# Design review: a minibinder for the organic hydroperoxide resistance transcriptional regulator

The binder covers a mostly helical surface on the organic hydroperoxide resistance transcriptional regulator from Bacillota. One target helix presents polar side chains alongside an isoleucine and a tyrosine, the following loop adds a leucine and a proline, and another helix offers serines, threonines and basic residues.

Target sequence: MLNNELHFLLLKAFNHSNNLIIQQVYDLDLLPGQPKILEYLLEHDGTIAKNISRDHVLDKSTITSLLTRMEKQNLIVRKNQINDKRAYSIYLTEKGKESAQKVKQICGHVDDIAFKNISSEDKQQFLQTLNIIIKNLREENFQ

Starting binder, 65 residues: MSPDDEFWELMKQGVRAAVKGDKERFAEVRAAFEDFEARNAGDPLMPEWLDLKGQLVNFGEEKLQ

Computed backbone of the complex, before any changes:
Amino acid sequence: MLNNELHFLLLKAFNHSNNLIIQQVYDLDLLPGQPKILEYLLEHDGTIAKNISRDHVLDKSTITSLLTRMEKQNLIVRKNQINDKRAYSIYLTEKGKESAQKVKQICGHVDDIAFKNISSEDKQQFLQTLNIIIKNLREENFQ
Amino acid sequence: MSPDDEFWELMKQGVRAAVKGDKERFAEVRAAFEDFEARNAGDPLMPEWLDLKGQLVNFGEEKLQ
């Protein structure tokens, strides 16, 4: 039964969560693809596009295109790395930090909706197990 | 307006239509995407635009059921 299979549950959970986020970030003048990059940069300011691509579901070229648009919107800046002028470090602007903090609050609210009627203990165990599953899948993809 | 700016404006219109539950307006935006894609078929950004449009279409189809 698909409702008891990991790959199907992940697909549904992602789609519903992502669509709730899109709906709630609409008033922030953010479009699909932008919120998760902003939230990632809140924790990984100064990262490179390769790392963003690795941790997102979107194609590498799509991430690059999103970053270019976000720079035009003054949400990020790209700076040459001192040790490698061909590599760019990506930083949130002041506007970008403000937007990312609002996105984090919205994403936290969406997570709270997802865990409605689930105990804190069950939530913690689920997240710990899910992180192990993600690690196993990531390791197989990088072999 | 550059093609990239036009694409993002269509994305904004599509999200707005879906959020407001406006099925007719969303269908108009989808038709505008078809025209945009025909006019810009050779643009190097087309694969990226189609990927992002796919997210909008998925959102709109779920929201406007």

The binder meets this surface with its first and third helices. All structures and binding effects described here are computed, not measured. Each candidate carries script-chosen replacements made on the current lead, meaning the best design so far, and is judged against it.

## D4Q and N58H

The predicted effect of D4Q with N58H is a reduction in binding. In the starting binder, Asp4 forms a salt bridge and a backbone hydrogen bond with target Arg69, while Asn58 grazes target Asn15 and Asn19. Losing the charge pair may matter, but the candidate cannot be placed reliably, and neither replacement is kept.

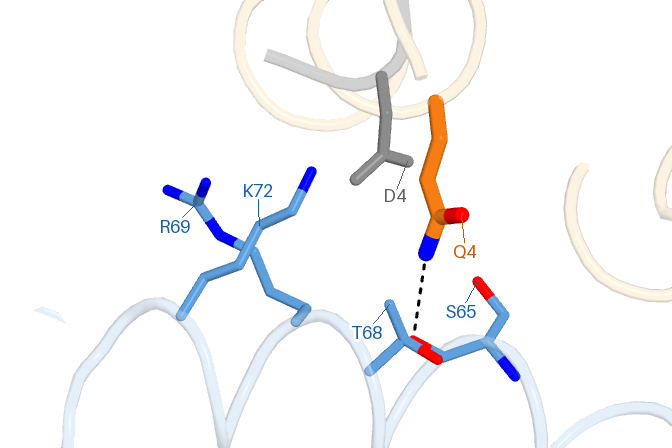
D4Q near target Ser65, Thr68, Arg69 and Lys72, with the old side chain gray, the new one orange and target residues blue. These views use one predicted model apiece and draw its polar contacts as dashes; the description keeps to bonds found in a majority of the models.

## F59L

F59L does essentially nothing to predicted binding. Binder Phe59, on helix 3, lies against target Asn19, Ile22 and Gln23. Leucine keeps only Asn19, but binder Val19 and Lys63 pick up contacts with target Gln23, which may compensate. The starting design remains the current lead.

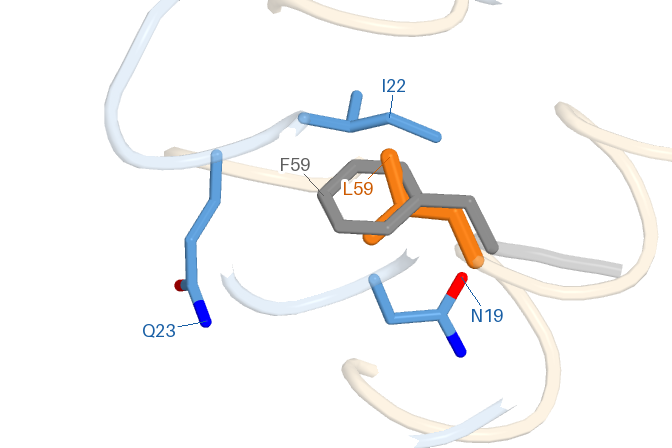
F59L beside target Asn19, Ile22 and Gln23.

## R16K and D51F

In modelled binding, the candidate with R16K and D51F is about unchanged. Binder Lys16 rests on target Tyr26 as the arginine did. Binder Phe51 trades a hydrogen bond to target Thr62 for packing against Leu58 and Thr62, while binder Asp4 loses its hold on target Arg69. Gains and losses may cancel, and neither replacement is adopted.

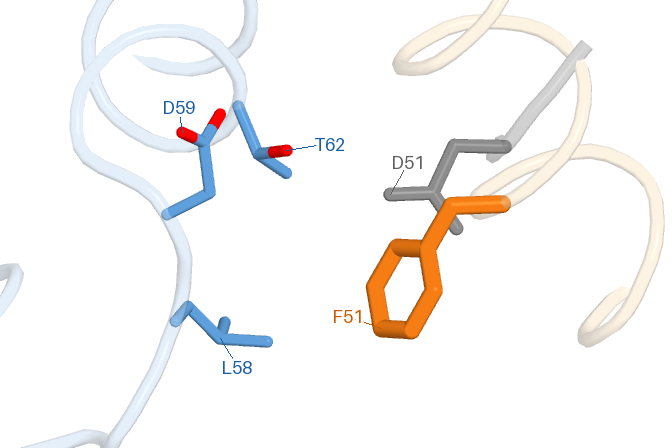
D51F beside target Leu58, Asp59 and Thr62.

## R16K and V19I

Once R16K and V19I are made, the predicted interaction is greatly strengthened. Both helix 1 positions touch target Tyr26 before and after. Isoleucine's extra carbon may cover the ring better, though its contribution is not isolated. Elsewhere, binder Asp4 and Asp5 give up salt bridges with target Arg69, and binder Asp4 and Trp8 gain hydrogen bonds to target Ser65. This candidate becomes the current lead.

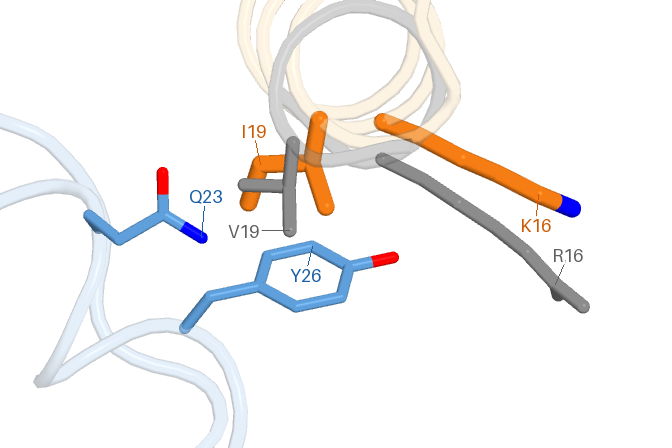
V19I and R16K beside target Gln23 and Tyr26.

## F7N and V15I

F7N with V15I is predicted to give a far worse binder. Binder Val15 sits among target Tyr26, Leu31 and Pro32, whereas isoleucine touches Ile22 and Tyr26, leaving the loop. Binder Phe7 only brushes target Ser65, and asparagine there makes no lasting contact. The hydrogen bonds from binder Asp4 and Trp8 to that serine also disappear. Either replacement might shift helix 1, and both are dropped.

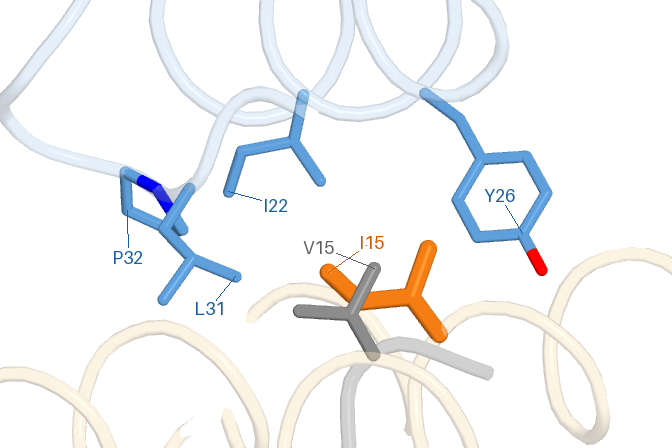
V15I among target Ile22, Tyr26, Leu31 and Pro32.

## E62S

Under E62S, the interface is expected to become neither stronger nor weaker. Binder Glu62 hydrogen-bonds to target His16 and Asn19, while serine hardly reaches Asn19. Those bonds apparently add little, perhaps because water satisfies the same groups. The current lead keeps its glutamate.

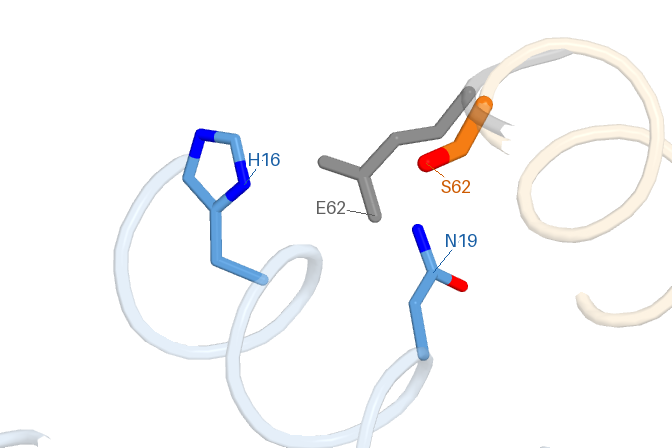
E62S beside target His16 and Asn19.

## M11H and N58H

The computed effect of M11H with N58H is a large reduction in binding. In the current lead, Met11 covers target Pro32, and Asn58 touches target Asn15 and hydrogen-bonds to Asn19. A polar ring may suit the proline less well than flexible methionine, but there is no dependable arrangement of the new complex to inspect. Neither histidine is kept.

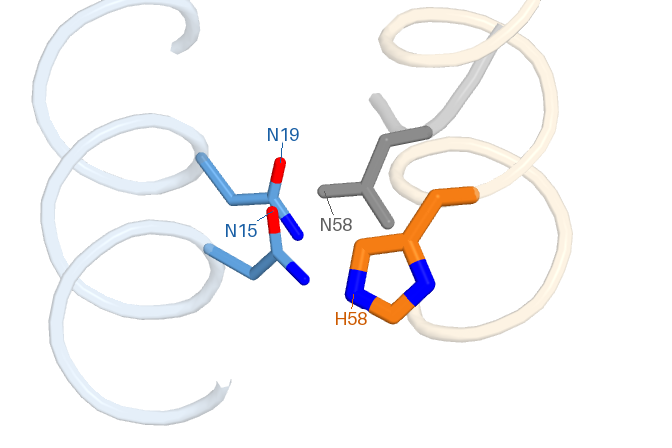
N58H beside target Asn15 and Asn19.

## F59N

F59N sharply reduces predicted binding. It removes the binder ring spanning target Asn19, Ile22 and Gln23, and the candidate's placement becomes uncertain. Since leucine is tolerated in the starting design, the likely problem is that a small polar amide offers too little hydrophobic surface. The binder keeps Phe59.

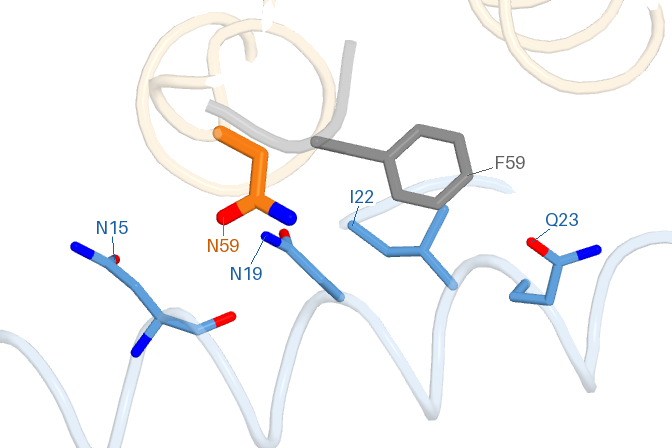
F59N, laid onto the earlier design's pose, with target Asn15, Asn19, Ile22 and Gln23.

## F59I and E62H

As for binding, the candidate with F59I and E62H is predicted to be severely impaired. Both original binder residues contact target Asn19 and its neighbours, and the new contacts cannot be assigned with confidence. Isoleucine branches closer to the backbone than leucine and may fit poorly, but the histidine could also be responsible. The current lead stands.

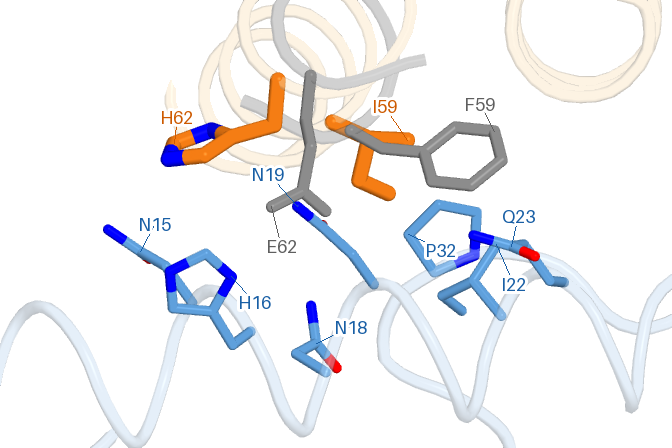
F59I and E62H with target residues including His16, Asn19, Ile22 and Gln23.

## I19V and E48D

With I19V and E48D in place, the modelled interaction is badly undermined. Binder Val19 still touches target Tyr26, with a smaller side chain. Binder Glu48 hydrogen-bonds to the target backbone at Thr64, Ser65 and Leu66, whereas the shorter aspartate bonds at Thr62 and Ser65. Reduced reach at either position could explain the loss, and neither replacement goes forward.

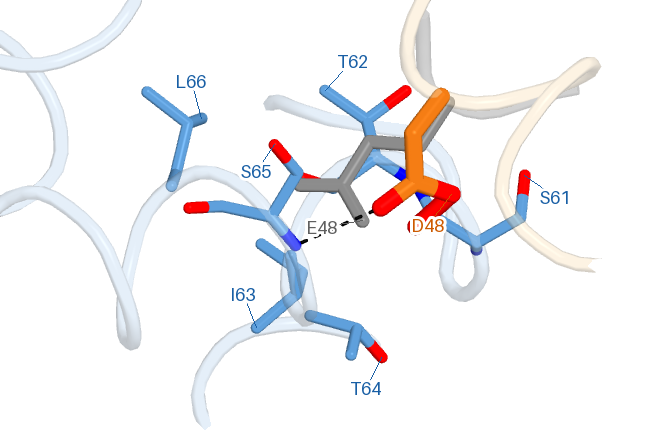
E48D beside target Ser61 through Leu66.

## L45F and F59V

L45F with F59V is expected to make a much poorer binder. In the current lead, Leu45 touches target Thr64 and Phe59 covers the patch around target Ile22. The candidate has no trustworthy placement, so contacts cannot distinguish added bulk at one site from lost bulk at the other. Both replacements are discarded.

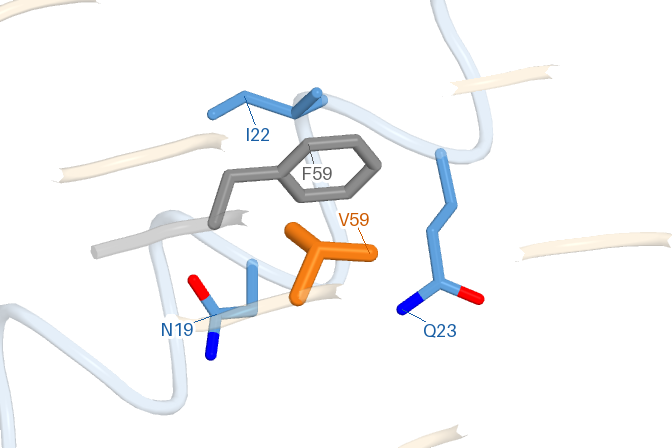
F59V beside target Asn19, Ile22 and Gln23.

## D4N

Under D4N, the interface is predicted to become stronger. Binder Asn4 preserves the aspartate's packing and hydrogen bond with target Ser65 and adds a bond to that serine's backbone, as does binder Trp8. An amide can donate hydrogen bonds as well as accept them, which plausibly explains its advantage over the carboxylate. D4N joins R16K and V19I in the current lead.

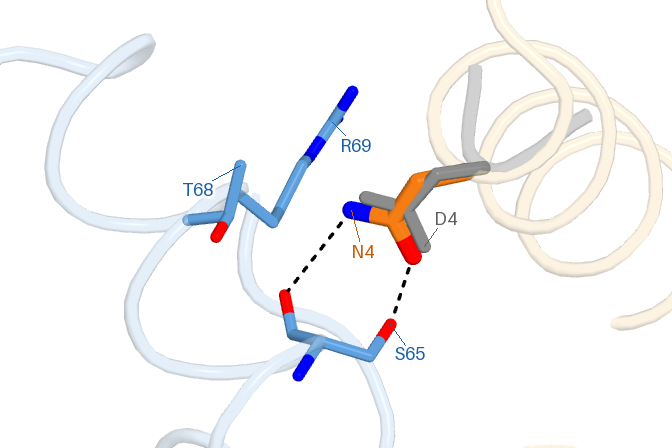
D4N beside target Ser65, Thr68 and Arg69.

## N58S

The effect of N58S on computed binding is neutral. Binder Asn58 leans on target Asn15, while serine instead hydrogen-bonds to target Asn19 through both side chain and backbone. This looks like an even exchange on a polar stretch of the target, and the asparagine stays.

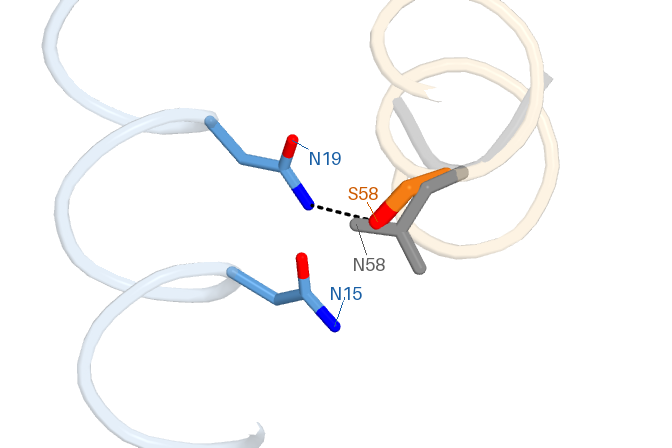
N58S beside target Asn15 and Asn19.

## E48Y

E48Y greatly reduces modelled binding. In the current lead, Glu48 hydrogen-bonds to the target backbone from Ile63 through Leu66, near the start of a helix, where a carboxylate is often welcome. Tyrosine touches target Thr62, Ser65 and Leu66 without those bonds, and binder Val15 loses target Ile22 and Leu31. The bulky ring may displace the binder, and it is not kept.

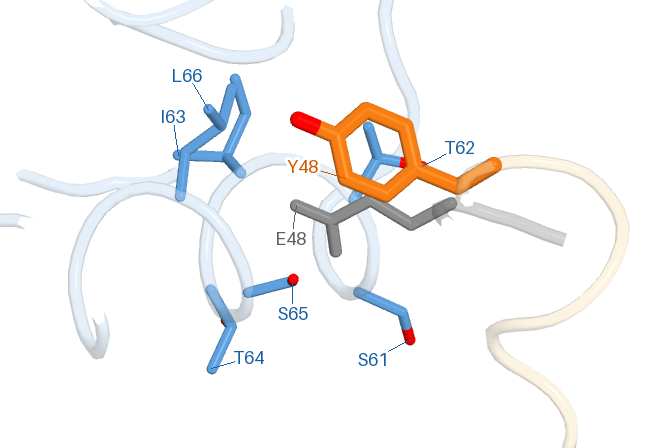
E48Y beside target Ser61 through Leu66.

## E48A and E62S

In predicted binding, the candidate with E48A and E62S is impaired. Binder Ala48 touches target Ser61 and Thr62 but lacks glutamate's bonds to the backbone. Binder Ser62 keeps a hydrogen bond to target Asn19 and loses His16. E62S alone is neutral in an earlier lead, which points toward the alanine without proving it responsible. Neither is adopted.

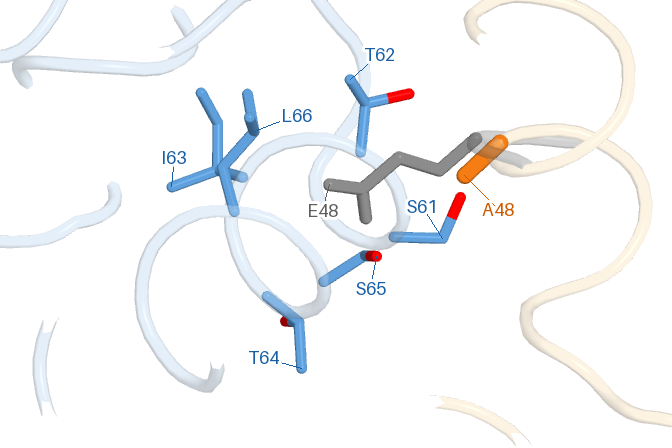
E48A beside target Ser61 through Leu66.

## F59E

Once F59E is made, the computed interaction is greatly weakened. The binder loses its aromatic contact with target Asn19, Ile22 and Gln23, and no reliable docked arrangement emerges. A charge against the target isoleucine is probably costly, consistent with the result for polar asparagine. The current lead is retained.

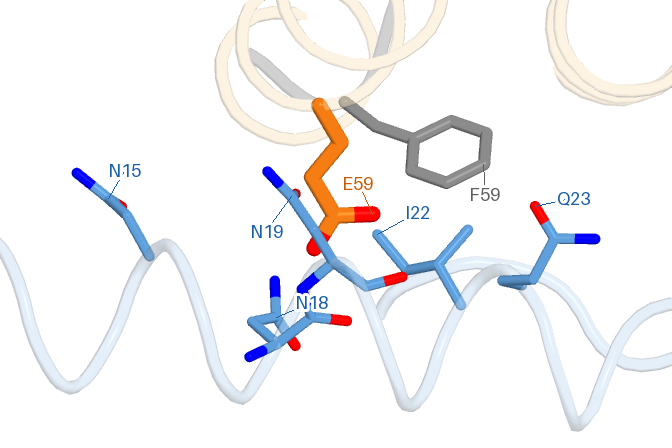
F59E, laid onto the earlier design's pose, with target Asn15, Asn18, Asn19, Ile22 and Gln23.

## E48G

E48G is predicted to give a better binder. Glutamate's bonds to the target backbone vanish, and the backbone of binder Gly48 hydrogen-bonds to target Ser61. Binder Leu45, Leu52 and Asp5 gain contacts with target Ser61, Thr62 and Lys72, respectively. Having no side chain may let the helices settle together closely enough to repay the lost bonds, a fit that even alanine's methyl could obstruct. E48G enters the current lead.

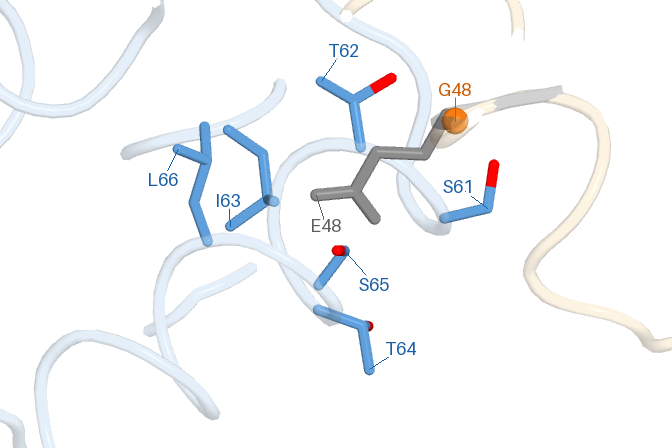
E48G beside target Ser61 through Leu66.

## K16R and D51Q

Under K16R and D51Q, the interface is expected to stay about as strong. Either basic residue at binder position 16 lies against target Tyr26. Binder Gln51 loses aspartate's hydrogen bond to target Thr62 and only skims Leu58 and Thr62, suggesting that this bond is dispensable. Neither replacement is carried forward.

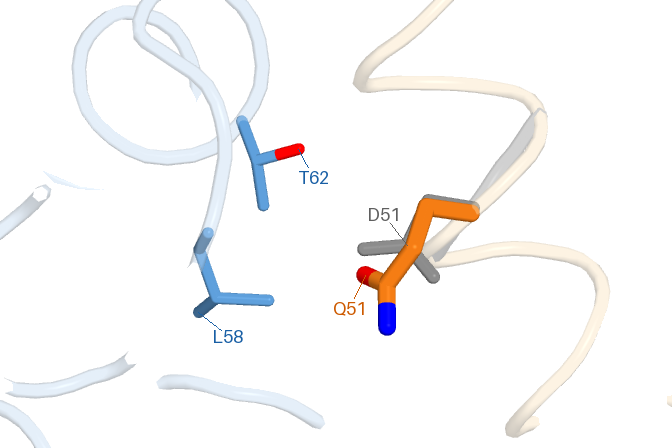
D51Q beside target Leu58 and Thr62.

## D4N, R16K, V19I and E48G together

The best design overall carries these four replacements. It is predicted to bind far better than the starting design, and its interface is modelled with confidence.

Final binder sequence: MSPNDEFWELMKQGVKAAIKGDKERFAEVRAAFEDFEARNAGDPLMPGWLDLKGQLVNFGEEKLQ

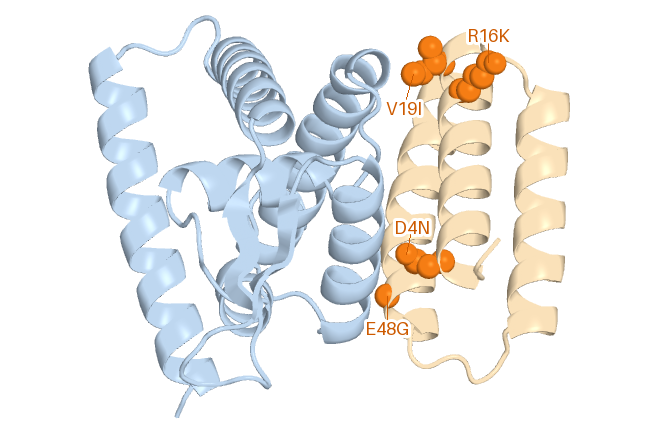
The whole final complex, with the target pale blue, the binder pale orange and side chains that differ from the start as orange spheres.

## What this target wants from a binder

On binder helix 1, the predictions favor a hydrophobic face over target Tyr26, Leu31, Pro32 and Leu66, supplied by binder Trp8, Met11, Val15 and Ile19. The tryptophan is never replaced, and the evidence for the others comes from paired replacements. Lysine and arginine both appear acceptable at binder position 16. At position 4, the predictions prefer asparagine, whose amide bonds to target Ser65.

On binder helix 3, they favor a sizeable hydrophobic residue at position 59, with phenylalanine retained and leucine tolerated in the starting design. Asparagine and glutamate there sharply weaken predicted binding, while isoleucine and valine fare poorly in paired candidates. Position 48 does best with glycine, followed by glutamate reaching the target backbone. Tyrosine there is strongly disfavored, and the paired results with alanine and aspartate caution against simply shortening the side chain.

The polar contacts at binder positions 51, 58 and 62 appear more adaptable. Even so, every candidate with histidine at position 11, 58 or 62 loses predicted binding, although each carries two replacements.